Engineer: The target is ribulose-phosphate 3-epimerase from Candidatus Kaiserbacteria, possibly one domain of it: MRDKTLEIIPTCVPRSAADLAQSAHAISSFSSSIHIDIVDGIFAPSYTWPYTKNGVFEDFDLSSVSGLSAEIHLMVEEPREIGLQFARAGASRILGHVEAFDSENDAHSALYAWRRSDVREVGLGILMGTPLEVLEHHMLIVDVVHVMTIASIGKQGIPYDKNAPARVAEFHRHHPEVMISVDGGVSASNIEELARAGASRFCVGSAIVKAADPAKEYARLKTLAQKAIE

The starting binder is a nanobody: QVQLQESGGGLVQAGGSLRLSCAASGRDIIILQMGWYRQAPGKERELVATISNSGSTNYADSVRGRFTIARDNAKNTVYLQMNSLNPEDTAVYYCNAEVVRRGNWKLKNYWGQGTQVTVSS

Predicted starting complex, target first:
Amino acid sequence: MRDKTLEIIPTCVPRSAADLAQSAHAISSFSSSIHIDIVDGIFAPSYTWPYTKNGVFEDFDLSSVSGLSAEIHLMVEEPREIGLQFARAGASRILGHVEAFDSENDAHSALYAWRRSDVREVGLGILMGTPLEVLEHHMLIVDVVHVMTIASIGKQGIPYDKNAPARVAEFHRHHPEVMISVDGGVSASNIEELARAGASRFCVGSAIVKAADPAKEYARLKTLAQKAIE
Amino acid sequence: QVQLQESGGGLVQAGGSLRLSCAASGRDIIILQMGWYRQAPGKERELVATISNSGSTNYADSVRGRFTIARDNAKNTVYLQMNSLNPEDTAVYYCNAEVVRRGNWKLKNYWGQGTQVTVSS
């Protein structure tokens, strides 16, 4: 089992390779890791680099983030193959959504394929409304469960869902050994309750990126989460 | 298969009100989110309002404060109360549902056939 040490992971929603490089440069001054959202425009209503339009995946590399541990959050209809391409490019962690697979066997096959490609961790994301029971069949192979804390993905302005801590606590109670990552609207106003509920990884986007001093906000969030579990 | 049955559209004078409803049916479905979109002639389909299975709502700026979305989970039905209607609200209104099924958790989007709302000045 990998280290469950508390981790704040700054996020990037890359519009282009240049945008990714700029974000990685800024993040590298205060973090050793980056969470990269990959959206195909089909699984969710917007798309990110390296897609150039809905469903059109282009060649890419991860050279601009080579000094960081890259976590790839796949919000795509074909997570197995897209995840393998990111693994070959040097990604450290691959997260696919359980709702993107046609069957439990397809999800299991993808997790296994990613793990065999020498990534450090594999995991499954789950949307806020999807019953947690879907995850039970994968608990022996996943390193992390990535709980979305907003009701919708791929849309702007979706607020943090106040039911998220209870959902995290419910999963943690049944699987206290599993690493829980949270993503969506995470900020100083909610990180303590998520940490108390059992989350150990906090993917934070705008609360860090748009802060007056991102490095200071990163450190503040880490302190708040750590104090909540002491 | 999931079916969406819309009702409640029609012709109304500016300043008036309409209430749309949409019932979702299907075997073993879990509806993660329901909502309304609209499309005026010559324009792209746009979000109007959504509501999640936990009751979280989202509204387009153009309708905030005038429209209210509500959901009856027992009936898998969503309602859109439209008040203070103006001619710019004239459009075909489409119901949408984001659905997973017990036993096959793949997310699917379903759309209704649309219902016409016409606001006369």
């Amino acid at each position: 089992m990998r280290d469950k040490t508390l981790e704040i992971i700054p996020t990037c929603v890359p519009r282009s390779a240049a945008d990714l490089a700029q974000s990685a440069h800024a993040i590298s001054s205060f973090s050793s890791s980056i969470h990269i959202d990959i959206v195909d425009g089909i699984f969710a209503p917007s798309y990110t680099w390296p897609y150039t339009k809905n469903g059109v995946f282009e060649d890419f590399d991860l050279s601009s983030v080579s000094g960081l541990s890259a976590e790839i959050h796949l919000m795509v209809e074909e997570p197995r193959e897209i995840g393998l391409q990111f693994a070959r490019a040097g990604a450290s962690r691959i997260l696919g959504h359980v709702e993107a697979f046609d069957s439990e066997n397809d999800a299991h096959s993808a997790l296994y394929a990613w793990r065999r490609s020498d990534v450090r961790e594999v995991g499954l994301g789950i949307l806020m409304g999807t019953p947690l029971e879907v995850l039970e069949h994968h608990m022996l192979i996943v390193d992390v469960v990535h709980v979305m804390t907003i009701a919708s993905i791929g849309k702007q302005g979706i607020p943090y869902d106040k039911n998220a801590p209870a959902r995290v606590a419910e999963f943690h109670r049944h699987h206290p050994e599993v690493m829980i990552s949270v993503d969506g609207g995470v900020s100083a106003s909610n990180i303590e309750e998520l940490a108390r509920a059992g989350a150990s990884r906090f993917c934070v986007g705008s609360a860090i990126v748009k802060a007056a001093d991102p490095a200071k906000e990163y450190a503040r969030l880490k302190t708040l989460a750590q104090k909540a579990i002491e | 298969q999931v079916q969406l049955q819309e009702s409640g559209g029609g012709l109304v004078q500016a300043g008036g009100s309409l209430r749309l409803s949409c019932a979702a049916s299907g075997r073993d479905i879990i509806i993660l989110q329901m909502g309304w979109y609209r499309q005026a002639p010559g324009k792209e389909r746009e979000l109007v309002a959504t509501i999640s299975n936990s009751g979280s709502t989202n509204y387009a700026d153009s309708v905030r404060g005038r429209f209210t979305i509500a959901r009856d989970n027992a009936k898998n039905t969503v309602y859109l109360q439209m008040n203070s209607l103006n001619p710019e609200d004239t459009a075909v209104y489409y119901c949408n549902a984001e659905v997973v099924r017990r036993g096959n958790w793949k997310l699917k989007n379903y759309w209704g056939q649309g219902t016409q709302v016409t606001v006369s000045s």

Where do they meet?

Analyst: Mostly on target loops, with some helix at the edges. The site includes an acidic group of Glu77, Glu99 and Asp102, a largely nonpolar patch around Leu127, Gly129, Pro131 and Val134, and a stretch from Ala151 to Asn163. All three of the nanobody's binding loops, the CDRs, reach it. Numbering is sequential along each chain, with no antibody scheme. Every structure and change in binding here comes from computer prediction, not laboratory measurement.

Engineer: With the starting design as the current lead, what does Leu32 to Trp do?

Analyst: The modelled interaction gets much weaker. Leu32, in CDR1, rests against the target's Leu127 and Gly129, whereas the Trp design has no reliable placement on the target. Glycine has no side chain, so the binder lies close to the target backbone here, probably too close for a double ring.

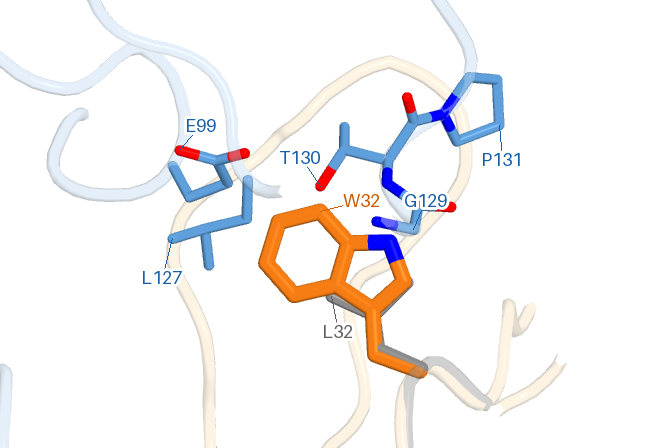
Leu32 to Trp, laid onto the earlier pose near the target's Leu127, Gly129 and Pro131, with the old side chain gray, the new one orange and target residues blue. The close-ups each come from a single predicted structure, whose polar contacts are dashed; the text counts only contacts that most of the models share.

Engineer: And Asn53 to Leu, in CDR2?

Analyst: That greatly weakens the modelled interaction. Asn53 hydrogen bonds to the backbone of the target's Gly129. Leucine is similar in size but has no polar group to offer, which may be why the binder's position becomes uncertain.

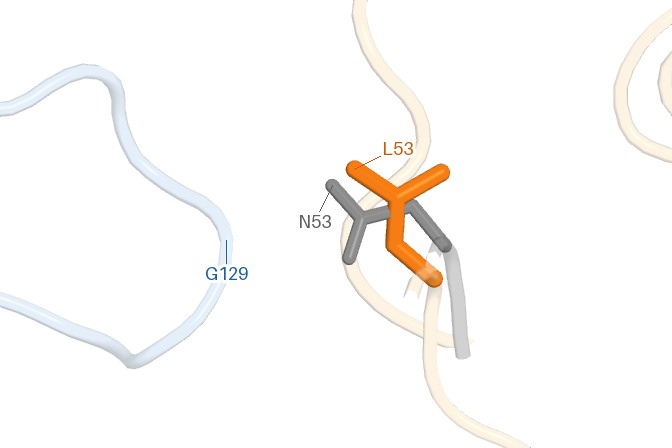
Asn53 to Leu beside the target's Gly129.

Engineer: What happens with Trp105 to Asn?

Analyst: The modelled interaction is far weaker. In CDR3, Trp105 spreads across the target's Pro131, Glu133 and Val134, and with Asn no dependable pose emerges. A small polar amide presumably cannot cover the proline and valine as the broad indole ring does.

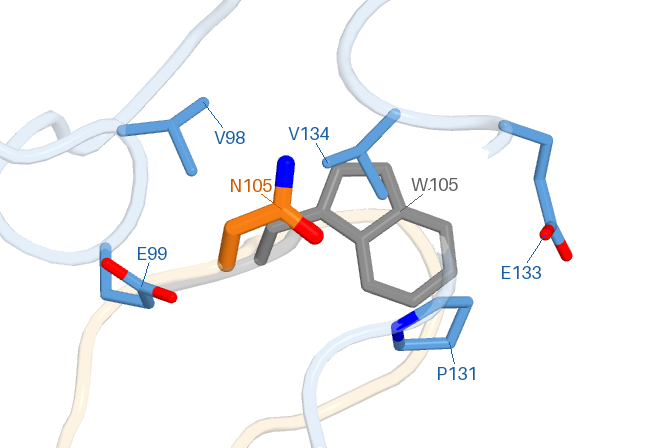
Trp105 to Asn near the target's Pro131, Glu133 and Val134.

Engineer: How does Leu32 to Tyr fare?

Analyst: It gives a much weaker modelled interaction. Leucine's fit against the target's Leu127 and Gly129 gives way to an unresolved arrangement. Tyrosine is narrower than tryptophan, but its rigid ring may still need more room than there is.

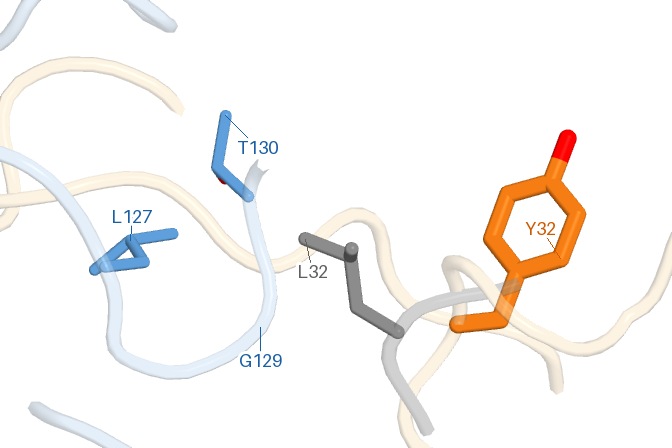
Leu32 to Tyr, laid onto the earlier pose by the target's Leu127, Gly129 and Thr130.

Engineer: What about Ser52 to Trp?

Analyst: The modelled interaction weakens sharply. Ser52, in CDR2, only grazes the target's Ala151, and the Trp design cannot be placed with confidence. A light contact need not mean spare room, and this serine may suit its position because it is small.

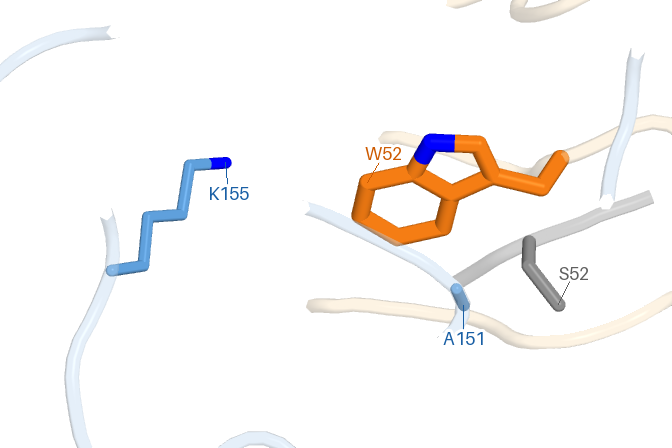
Ser52 to Trp near the target's Ala151 and Lys155.

Engineer: Suppose the substitution is Lys106 to Asp.

Analyst: Then the modelled interaction is much weaker. Lys106, in CDR3, forms salt bridges with the target's Glu77 and Asp102 and also lies against the latter. Aspartate brings a negative charge toward those acids, so attraction likely turns to repulsion, and no clear pose remains.

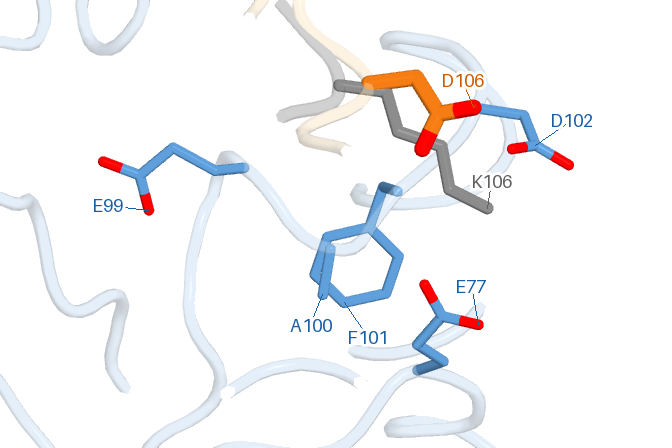
Lys106 to Asp among the target's Glu77, Glu99 and Asp102.

Engineer: And Leu32 to His?

Analyst: Here too the modelled interaction gets far weaker, with no trustworthy pose to replace leucine's contacts with the target's Leu127 and Gly129. Histidine is the smallest of these three rings, so bulk may be only part of the problem. Flat shape and polarity could also suit this spot poorly.

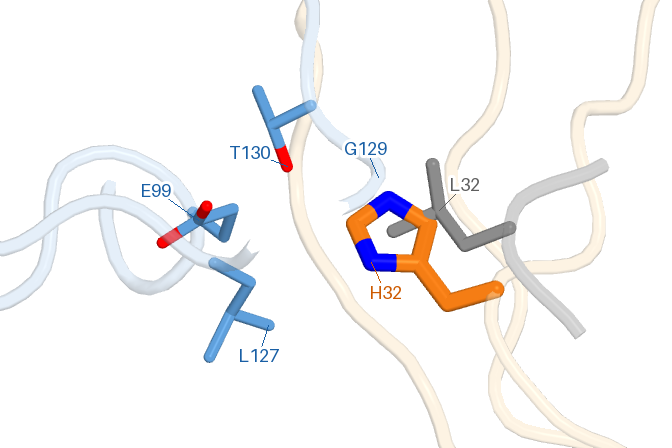
Leu32 to His by the target's Leu127, Gly129 and Thr130.

Engineer: What comes of Ser52 to Arg?

Analyst: A large weakening of the modelled interaction. Serine's light touch on the target's Ala151 is replaced by an uncertain placement. Arginine is flexible and charged, quite unlike tryptophan, which points to their shared large size as the likely difficulty.

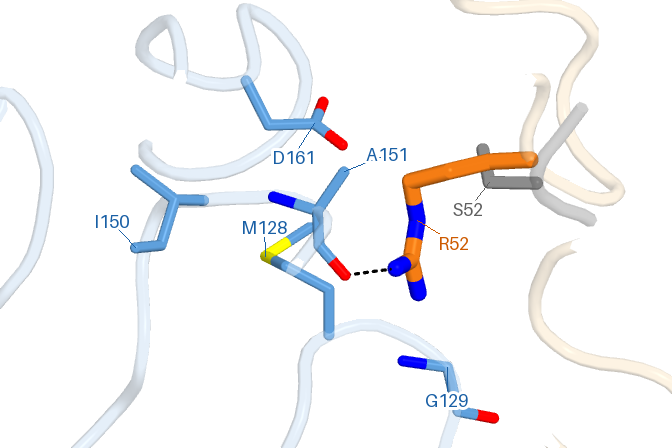
Ser52 to Arg near the target's Gly129, Ala151 and Asp161.

Engineer: How about Ser52 to Tyr?

Analyst: The modelled interaction gets weaker, though less severely than with Trp or Arg. Tyrosine keeps a hydroxyl but carries it on a large ring, which may crowd the target's Ala151. The pose is again unreliable, so no contact explains the milder loss.

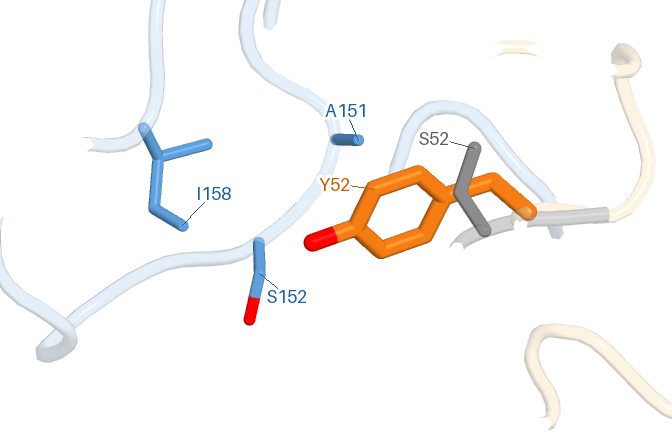
Ser52 to Tyr near the target's Ala151, Ser152 and Ile158.

Engineer: What if Asn53 to Ser, Asn104 to Gln and Leu107 to Pro come together?

Analyst: The modelled interaction is much weaker for the three combined, and the binder finds no settled position. In the current lead, Asn53 bonds to the target's Gly129, and Asn104 in CDR3 brushes its Phe101 and Asp102. Leu107 sits against the target's Leu127 and makes a backbone-to-backbone hydrogen bond with Glu99. Serine may be too short to reach, and proline restricts the backbone and lacks an amide hydrogen, but no single substitution can be blamed.

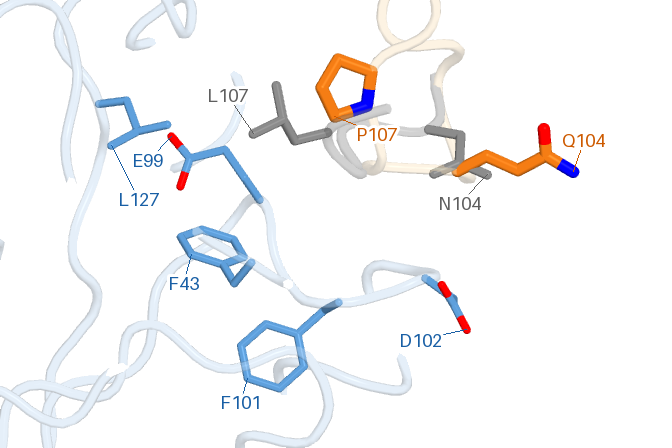
Leu107 to Pro and Asn104 to Gln near the target's Glu99, Phe101, Asp102 and Leu127.

Engineer: What does Ser52 to Thr do?

Analyst: It makes the modelled interaction weaker. Threonine presses more fully on the target's Ala151 than serine does, but the binder's Asn58 loses contact with the target's Ile158. Even one extra methyl may shift CDR2. All four replacements are larger than serine and all fare worse, suggesting tight space.

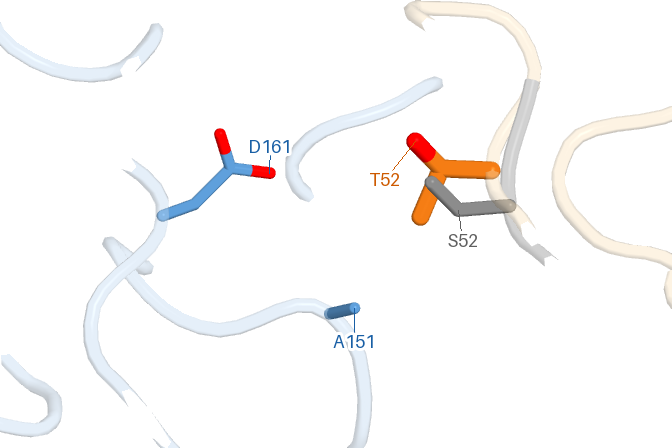
Ser52 to Thr beside the target's Ala151 and Asp161.

Engineer: And Ser56 to Val?

Analyst: The modelled interaction gets stronger, and this design becomes the current lead. Ser56, in CDR2, hydrogen bonds to the target's Asp161, while valine instead nestles against Pro159 and Asp161. The added nonpolar contact seems to outweigh the lost bond, perhaps because the binder's Ser54 also supplies a hydroxyl to that aspartate.

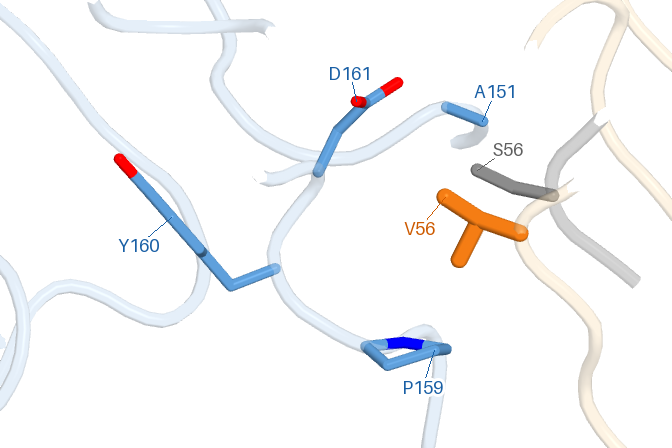
Ser56 to Val by the target's Pro159 and Asp161.

Engineer: On that background, what about Ser54 to Thr?

Analyst: The modelled interaction is essentially unchanged, so the current lead keeps Ser54. Both residues hydrogen bond to the target's Asp161. The hydroxyl appears to do the work, with the methyl tolerated but adding nothing.

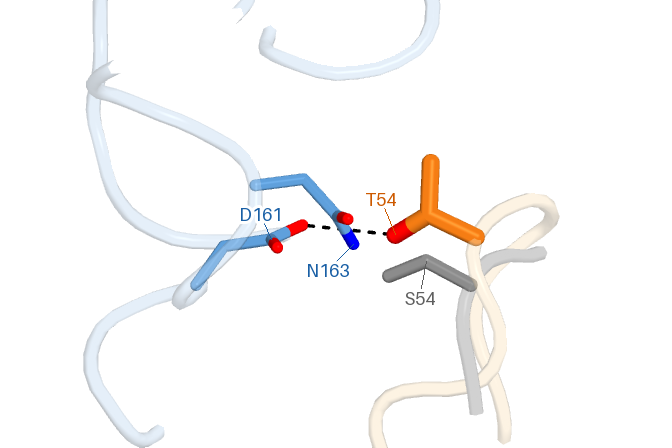
Ser54 to Thr near the target's Asp161 and Asn163.

Engineer: And Ser54 to Arg?

Analyst: It leaves the modelled interaction far weaker, without a credible pose. Arginine could in principle pair with the target's Asp161, but that acid is already within reach of a short serine. A long side chain probably overshoots or crowds it, despite the complementary charge.

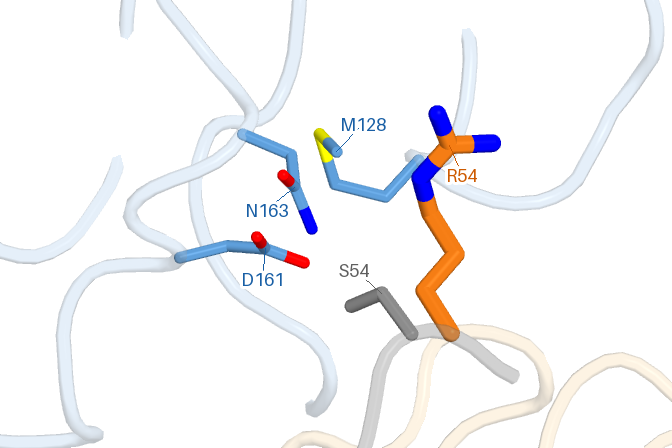
Ser54 to Arg near the target's Met128, Asp161 and Asn163.

Engineer: How does Gln33 to Phe turn out?

Analyst: The modelled interaction strengthens, making this the current lead, with Val56 retained. Gln33, in CDR1, hydrogen bonds to the target's Ser152 and Lys155. Phenylalanine lies against both and also reaches Ala151 and Ile158, so the ring probably fills a recess partly lined by carbon, including lysine's long stem. That apparently offsets losses elsewhere: the binder's framework Tyr37 no longer bonds to Lys155, its Asn58 leaves Ile158, and its Trp105 leaves Glu133.

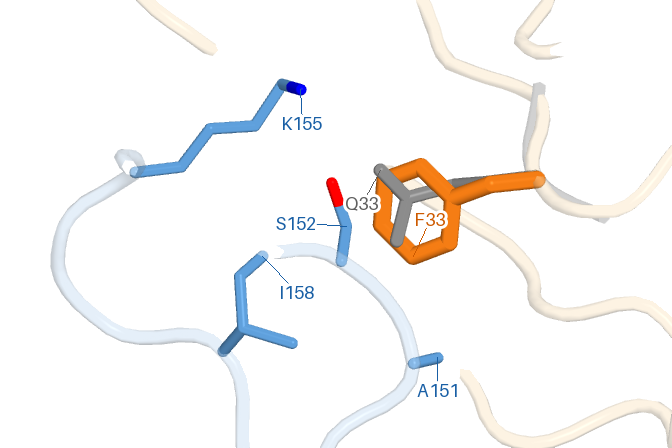
Gln33 to Phe among the target's Ala151, Ser152, Lys155 and Ile158.

Engineer: What about Asp28 to Gly, Leu32 to Ile and Lys106 to Arg in one design?

Analyst: Together they give a stronger modelled interaction, and all three enter the current lead. Position 28, in CDR1, has no consistent target contact before or after. Ile32 keeps leucine's contacts with the target's Leu127 and Gly129. Arg106 preserves the salt bridges to the target's Glu77 and Asp102 and adds a hydrogen bond to the backbone of Ala100, as its several donor groups allow. That bond might help, but the gain belongs to the set, since none is tested alone.

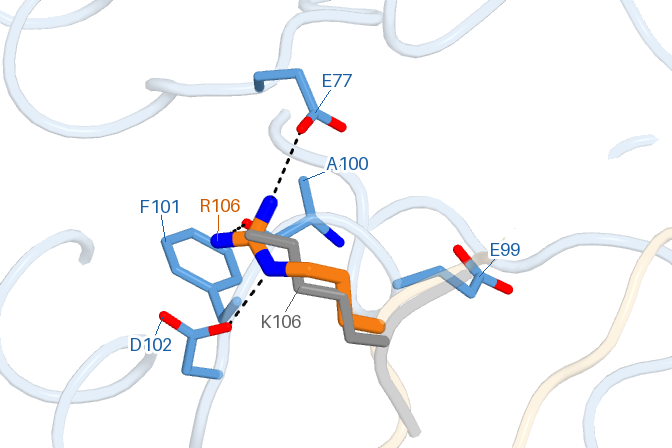
Lys106 to Arg near the target's Glu77, Ala100 and Asp102.

Engineer: Which design is best overall?

Analyst: That one, which differs from the start at Gly28, Ile32, Phe33, Val56 and Arg106. Its modelled interaction is far stronger than the starting design's, and its interface is confidently predicted. The sequence is: QVQLQESGGGLVQAGGSLRLSCAASGRGIIIIFMGWYRQAPGKERELVATISNSGVTNYADSVRGRFTIARDNAKNTVYLQMNSLNPEDTAVYYCNAEVVRRGNWRLKNYWGQGTQVTVSS

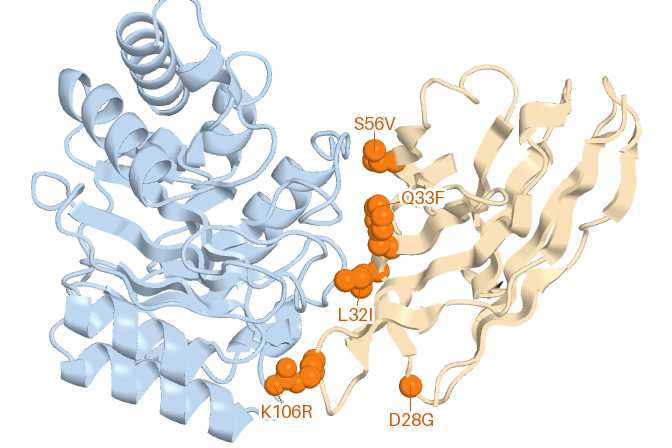
The whole final complex, with the target pale blue, the binder pale orange and the side chains that differ from the start as orange spheres.

Engineer: So what does this target want from a binder?

Analyst: The predictions favor nonpolar contacts shaped to each spot. That means a branched aliphatic residue at binder position 32 against the target's Leu127 and Gly129, Phe33 between its Ala151 and Ile158, Trp105 over its Pro131 and Val134, and Val56 beside its Asp161.

Around these, they favor a positive side chain at binder position 106 for the target's Glu77 and Asp102, and a short hydroxyl residue at 54 for Asp161. The best design also retains salt bridges from the binder's Glu98 to Lys155 and Arg102 to Glu133, plus Leu107's backbone bond to Glu99, though no substitution tests these in isolation. Asn53 is favored over Leu, even though its bond to Gly129 is not evident in the final complex.

What the predictions disfavor in the binder is a ring at 32, enlarging Ser52, a long side chain at 54, a small polar residue at 105 and a negative charge at 106.